Fitting a minibinder to an acidic site on a DUF4259 protein

How does a small protein grip a surface crowded with negative charge? This site, on a DUF4259 domain-containing protein from Dyella, mixes aspartates and glutamates with leucines and aromatic rings. A binder has to cover the nonpolar groups without taking water from the acids and leaving them unpartnered.

The target sequence: MGSWSAKVFEDDSALDFLEEQLIPQADPRVVMREAFETALAADYLEYDAGQAVLASAAVIVAAKGGQPLDDDETEARIAWRERLAKLDFSSLVELGSKACLRVCGESSELRELWEDDEGLFTAWIRNVESLAEGLKHRRSDQ

The starting binder, a helical design of 63 residues: QSEKELLKEFLRRLTQYAKEARPDEAERAFAEARRVLSPEYVEILEYMYRKFERFYAALRAAQ

The two are predicted to dock like this:
């Protein structure tokens, strides 16, 4: 179930990133990689950079799972996501998973905002970790 | 006091108002926040308050 993935775009920064940085690209994997690498290199991870990581991960998971990006997908958005489902994201899986875990680690503005309340923080952490796991796939032959 | 520290102080207040189901106090806190925080930070507060409120409403309904 990708309910957390769909809810990532309730955030204005994540939605802006999707619409302004990902959708306009013929191949958004370059922008996704840049978001992941920026987060992993940052001494302090700013809010928008953290949301760009979660947005990129959510798009990959949704495209691979055939899930909507949000509740009100247009036909253009569906076509875009279905086109992405044909791309090979294997080189981004480990990088994106590490970047998601960086978002919920120390020196992260998003973590600092969510950690104010232990119950809500735990729920948020679980959801980010679920996104990181969603990027990885079980190998059928392990 | 930095803008980021003010953001966290408003967030702490809003968390408590979400727990107590006090939307009138939350509205007052937002009015204060709009006077001292950038619009971008107010948008973050609005998003997070909505999440807090949804979370605690669900918790209350489960009891």
């Amino acid at each position: 179930m990708g309910s957390w993935s769909a809810k990532v775009f309730e955030d204005d920064s994540a939605l802006d990133f999707l619409e302004e940085q990902l959708i306009p690209q013929a191949d958004p994997r370059v922008v996704m990689r840049e978001a992941f690498e920026t987060a992993l290199a940052a001494d302090y991870l700013e809010y928008d950079a953290g949301q760009a990581v979660l947005a990129s991960a959510a798009v990959i998971v949704a495209a691979k799972g055939g899930q909507p990006l949000d509740d009100d997908e247009t036909e253009a958005r569906i076509a875009w996501r279905e086109r992405l489902a044909k791309l090979d994201f294997s080189s981004l899986v480990e990088l994106g998973s590490k970047a998601c875990l960086r978002v919920c680690g120390e020196s992260s503005e998003l973590r600092e905002l969510w950690e104010d309340d232990e119950g809500l923080f735990t729920a948020w952490i679980r959801n980010v970790e679920s996104l990181a796991e969603g990027l990885k796939h079980r190998r059928s032959d392990q | 006091q930095s803008e980021k520290e003010l953001l966290k102080e408003f967030l702490r207040r809003l968390t408590q108002y979400a727990k107590e189901a006090r939307p009138d106090e939350a509205e007052r806190a937002f009015a204060e926040a709009r006077r001292v925080l950038s619009p971008e930070y107010v948008e973050i507060l609005e998003y997070m308050y909505r999440k807090f409120e949804r979370f605690y409403a669900a918790l209350r309904a489960a009891q």

All structures and changes in binding described here are computed, not measured. Each mutant is made from the best design so far and compared with it.

Is K4Y, in the binder's first helix, a tighter or a looser binder than the starting design?

Prediction: Tighter. The lysine hydrogen-bonds to target Y44, whereas the tyrosine lies against target E109 and L113 and hydrogen-bonds to E112. The added packing seems to outweigh a lost salt bridge between binder K8 and target E112. K4Y is carried forward.

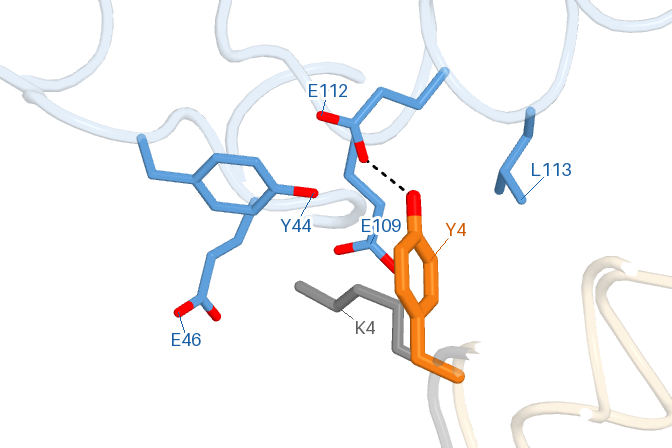
K4Y with target Y44, E46, E109, E112 and L113, showing the old side chain in gray, the new in orange and target residues in blue. Dashes in these pictures mark polar contacts in a single prediction; the text follows the consensus of the predictions, so the two can differ.

Does E40K, in the third helix, outperform the best design so far at binding?

Prediction: Yes, by a wide margin. The glutamate has no lasting partner on the target, while the lysine forms a salt bridge with target D48. Reversing the charge probably suits these acidic surroundings. E40K is kept.

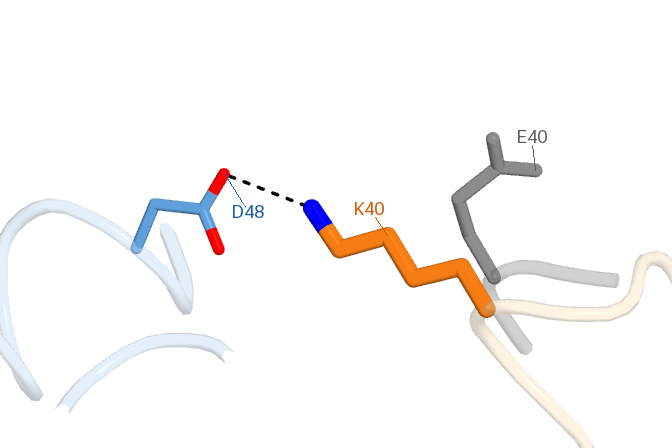
E40K beside target D48.

Consider Y4F. Does it raise, lower or preserve binding?

Prediction: It lowers binding. Phenylalanine still lies against target E109, E112 and L113, but lacks the hydroxyl that bonds to E112. A new hydrogen bond from binder Y41 to target E109 apparently does not compensate, and the tyrosine stays.

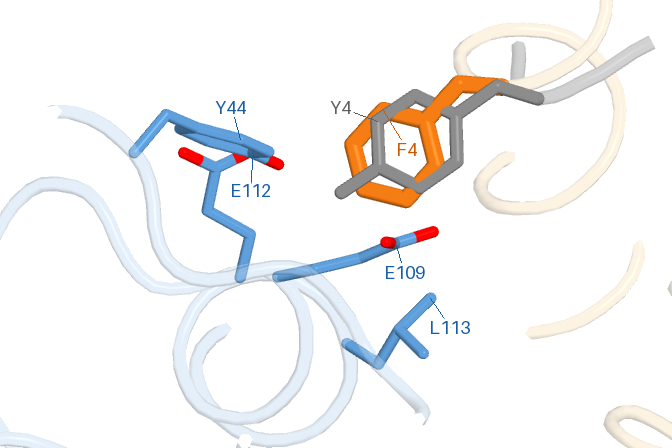
Y4F with target Y44, E109, E112 and L113.

What does K19I, in the first helix, do to the interaction?

Prediction: It loosens it. The lysine pairs with target D117, while isoleucine finds no stable contact, and binder R12 also stops packing against target D116. The missing salt bridge is the likely cost, and K19 is retained.

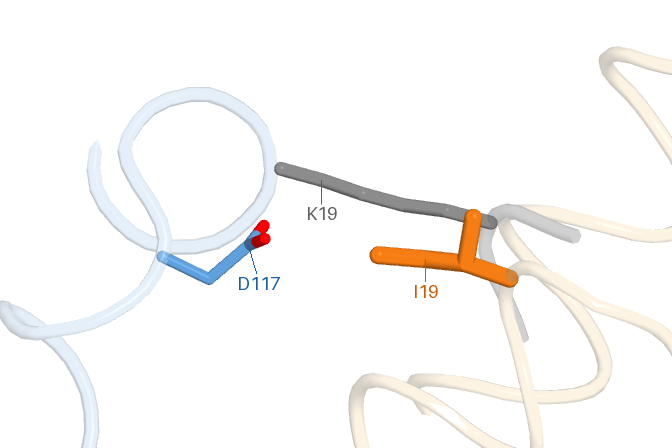
K19I beside target D117.

Relative to the best design so far, is the third-helix mutant I44M tighter or looser?

Prediction: Much looser. Both side chains touch target Y47, but with methionine, binder Y4 loses contact with target L113. A long, flexible chain may fit this space less well than compact, branched isoleucine, which stays.

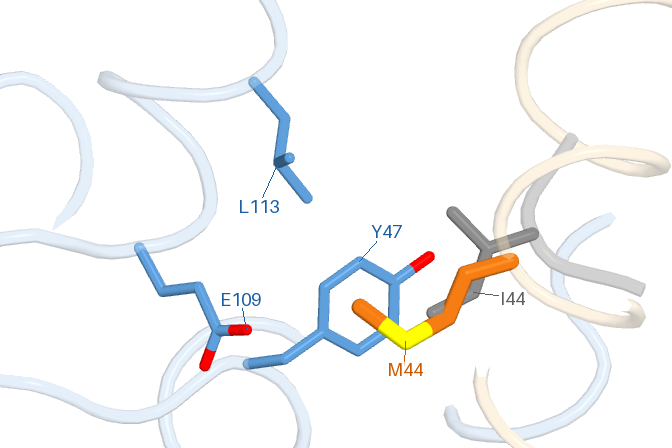
I44M with target Y47, E109 and L113.

Does Y41F, also in the third helix, outperform the best design so far?

Prediction: No, it falls far short. The tyrosine only grazes target E109, and phenylalanine makes no lasting contact. The hydroxyl appears to matter, although these contacts do not explain so large a loss. Y41 stays.

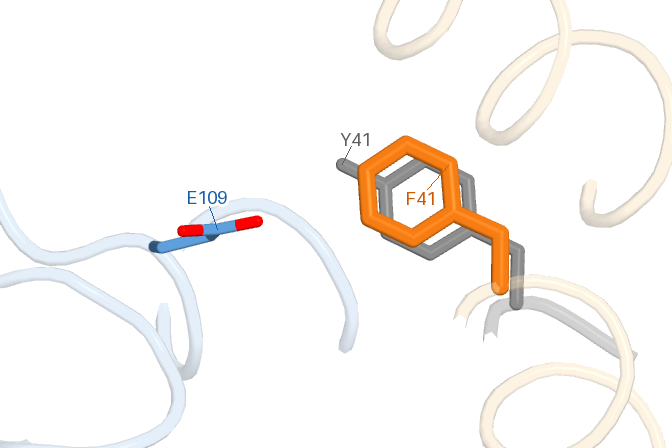
Y41F beside target E109.

Consider R54Y, farther along that helix. Does it raise, lower or preserve binding?

Prediction: It lowers binding. The arginine forms a salt bridge with target E10 while sitting near the positive target K7. Tyrosine engages neither, which suggests that the attraction is worth more than relief from the repulsion. R54 is retained.

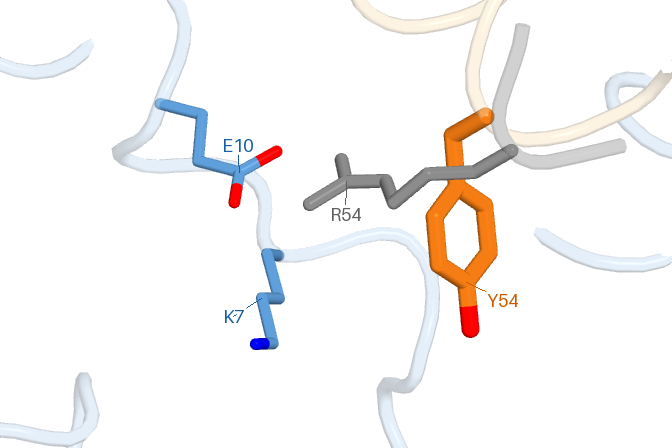
R54Y with target K7 and E10.

What does Y4H do to the interaction?

Prediction: It loosens it greatly. Histidine hydrogen-bonds to target E109 and E112 but gives up tyrosine's packing on L113, and binder F55 loses contact with target A123. Taken with lysine and phenylalanine, this suggests that position 4 needs both a large ring and a polar tip. Tyrosine stays.

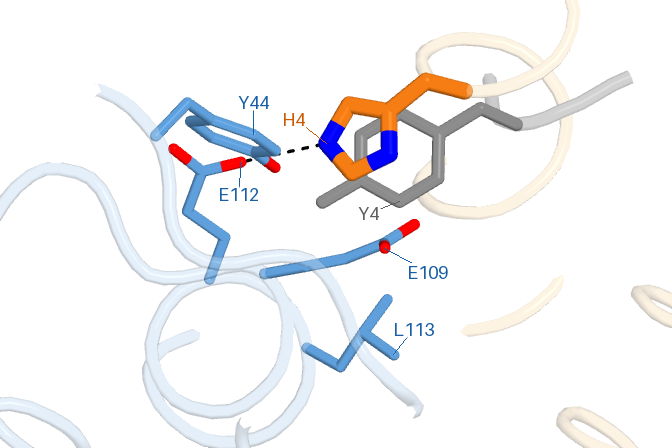
Y4H with target Y44, E109, E112 and L113.

Is I44G a tighter or a looser binder than the best design so far?

Prediction: Much looser. Glycine removes the side chain that rests on target Y47 and may also destabilize the helix. The mutant cannot be placed reliably on the target, so its contacts are unknown. It is set aside.

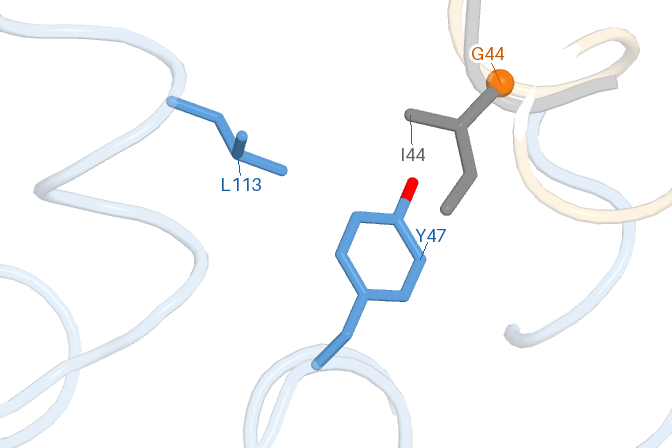
I44G laid onto the earlier design's pose, with target Y47 and L113.

Does L7M, in the first helix, outperform the best design so far?

Prediction: No, it does far worse. Methionine touches target L113 as leucine does, but packing is lost between binder Y4 and target L113, and between binder R12 and target D116. The longer chain may disturb how this helix sits. L7 stays.

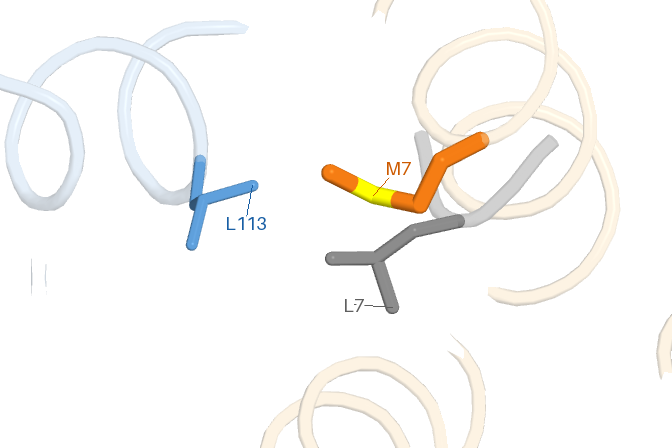
L7M beside target L113.

Consider I44L. Does it raise, lower or preserve binding?

Prediction: It lowers binding sharply. Leucine still meets target Y47, and binder Y56 gains packing on target D117, but binder Y4 and F55 lose target L113 and A123, respectively. Since even an isomer cannot replace it, isoleucine's branching near the backbone probably matters. I44 stays.

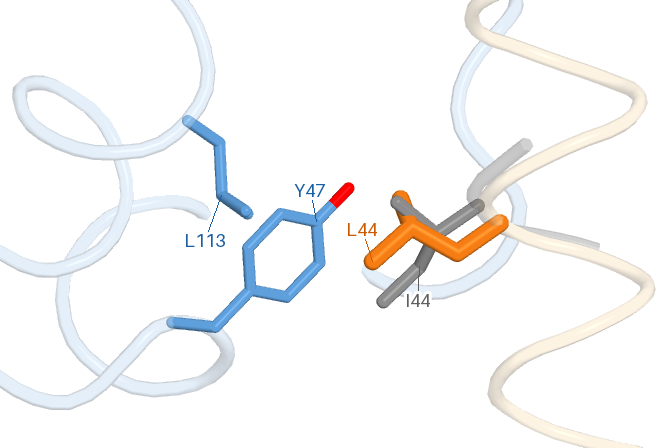
I44L with target Y47 and L113.

What does K8R, in the first helix, do to the interaction?

Prediction: Nothing notable; the interaction holds. The lysine only brushes target E112 and L113, while arginine bonds to the E112 backbone and forms salt bridges with target E115 and D116. The cost of shedding water and fixing a flexible chain may cancel these gains. K8 remains.

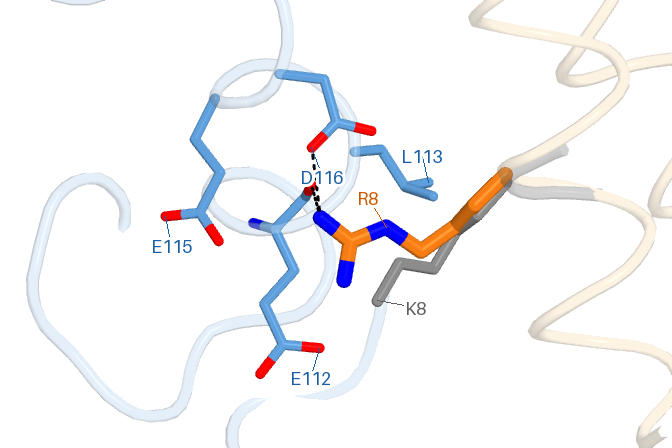
K8R with target E112, L113, E115 and D116.

Relative to the best design so far, is the third-helix mutant K51N tighter or looser?

Prediction: Tighter. Asparagine gives up lysine's salt bridge with target E10, keeps the packing on W4 and W114, and adds backbone-mediated hydrogen bonds with W4 and A6. Binder Y47 also bonds to the target A6 backbone, and binder F55 reaches target W4. A closer fit to this target loop plausibly explains the gain. K51N is carried forward.

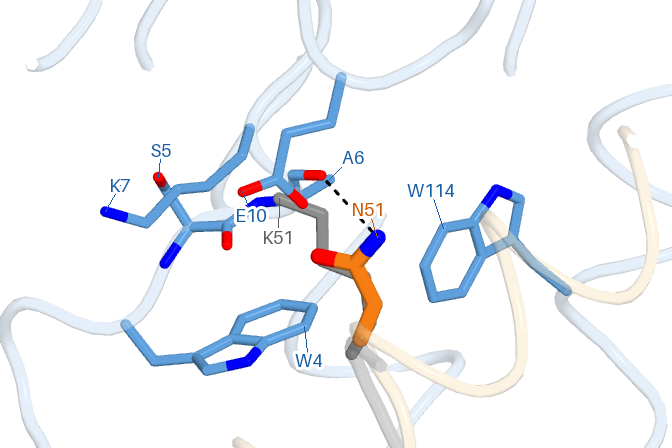
K51N with target W4, S5, A6, K7, E10 and W114.

Does the neighboring substitution F52A outperform the best design so far?

Prediction: Yes, it does. Phenylalanine rests on target W114 and L120, whereas alanine hardly reaches L120. Binder Y56 shifts its packing from target L120 to D117, and binder L7 loses target L113. The contacts offer no clear reason for the gain, though removing the ring may ease crowding. F52A is kept.

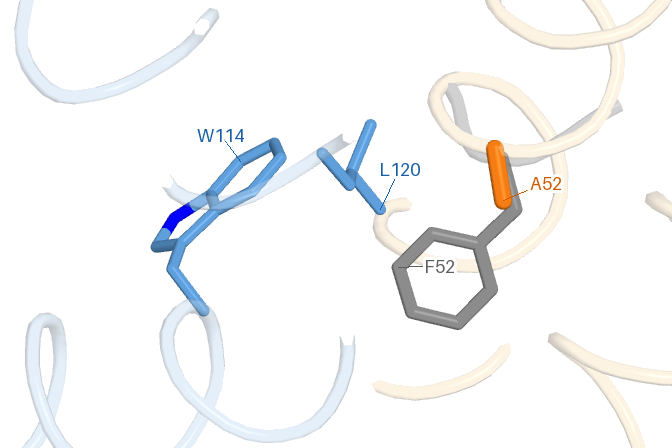
F52A with target W114 and L120.

Consider K40H. Does it raise, lower or preserve binding?

Prediction: It preserves binding. Histidine loses the salt bridge to target D48 and only skims that residue and target Y47. The earlier gain at position 40 may therefore owe more to removing glutamate than to forming the bridge. K40 remains.

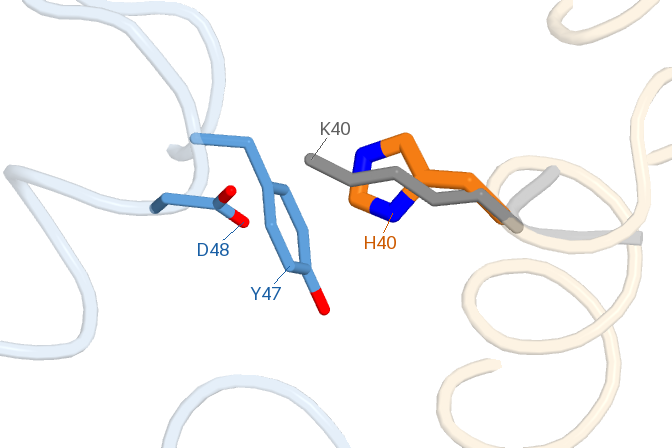
K40H with target Y47 and D48.

What does N51L do to the interaction?

Prediction: Little changes. Leucine loses asparagine's hydrogen bond to target A6, but keeps the backbone bond to W4 and lies against W4, A6, K7 and W114. Binder Y4 and L7 regain target L113, perhaps balancing the loss. N51 remains.

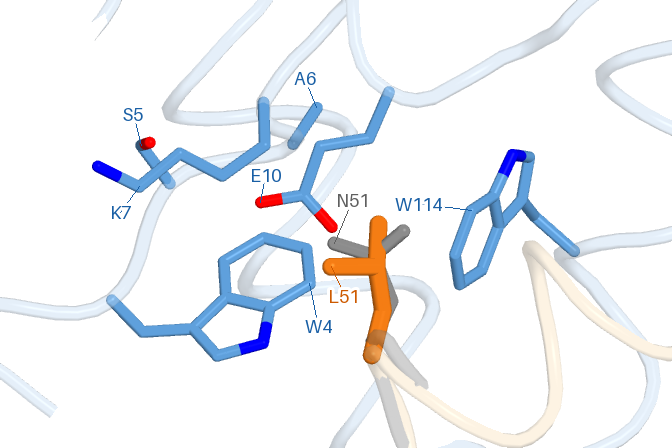
N51L with target W4, S5, A6, K7, E10 and W114.

Is R50D, in the third helix, a tighter or a looser binder than the best design so far?

Prediction: Neither; the computed affinity is about the same. Aspartate replaces a salt bridge to target E10 with a like charge, and binder R54 loses its own bridge to E10. These contacts do not explain why the change is tolerated. R50 remains.

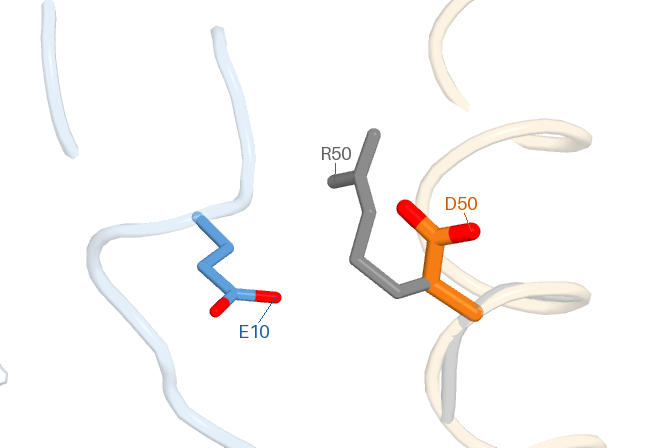
R50D beside target E10.

Does L59E, near the binder's C-terminus, outperform the best design so far?

Prediction: No, they perform alike. Leucine touches target M1, while glutamate has no regular partner, so this contact with the tip of the target chain probably contributes little. L59 remains.

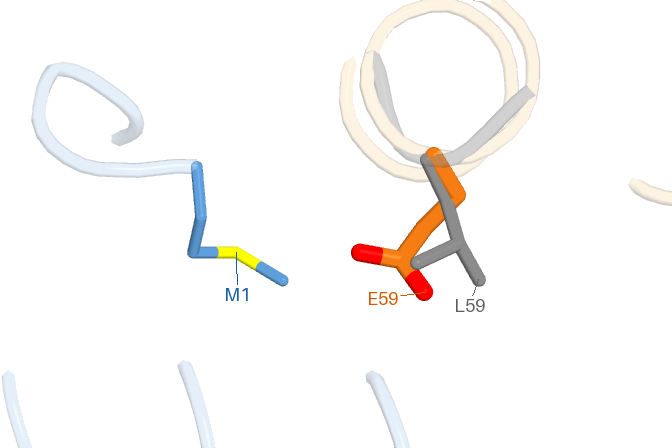
L59E beside target M1.

Consider N51M. Does it raise, lower or preserve binding?

Prediction: It preserves binding. Methionine loses the hydrogen bond to target A6 but lies against A6, K7, E10 and W114. Like asparagine and leucine, and unlike lysine, it is neutral and allows the backbone bond to target W4, which may be what counts. N51 remains.

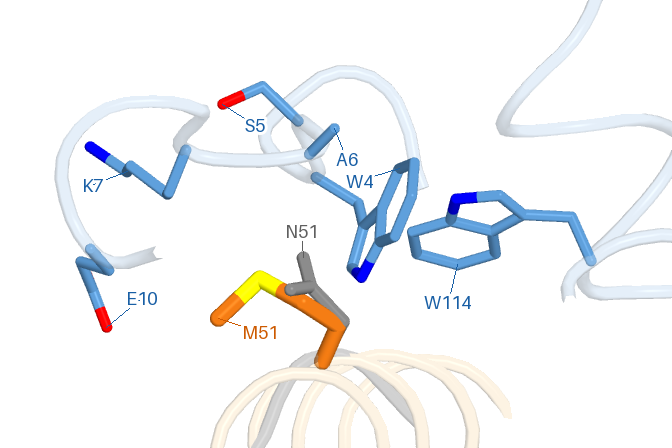
N51M with target W4, S5, A6, K7, E10 and W114.

The best design overall is K4Y/E40K/K51N/F52A, predicted to bind far better than the start and with a confidently modelled interface.

Its sequence: QSEYELLKEFLRRLTQYAKEARPDEAERAFAEARRVLSPKYVEILEYMYRNAERFYAALRAAQ

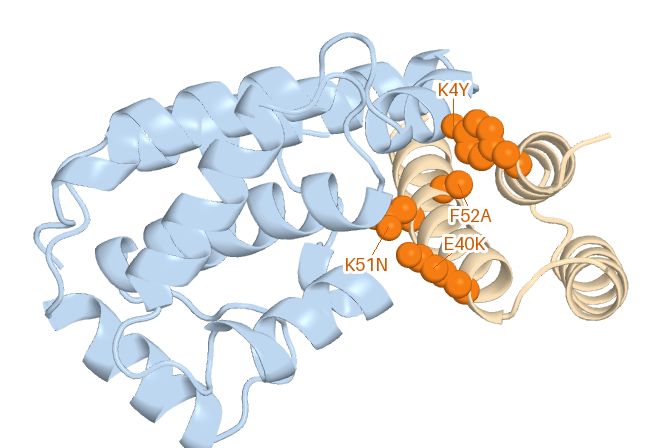
The final complex, with the target in pale blue, the binder in pale orange and side chains that differ from the start as orange spheres.

What, then, does this target want? On the binder's first helix, the predictions favor tyrosine at 4 for both its ring and its hydroxyl, leucine at 7, and a positive side chain at 19 facing target D117. On the third helix, they favor lysine or histidine over glutamate at 40, tyrosine at 41, and isoleucine at 44 against target Y47. Farther along, they prefer a neutral residue at 51 beside the target's N-terminal loop, a small one at 52, and arginine at 54 near target E10. Binder L11, Y47, M48 and F55 together cover target L113, W114 and L120 in the model, although no mutant tests them.

The predictions argue most strongly against reshaping binder L7 or I44, removing the hydroxyl of Y41, shrinking the ring at 4, or placing glutamate at 40. They tolerate the substitutions tried at 8, 50 and 59, so even on this acidic surface, an extra salt bridge is not always expected to strengthen binding.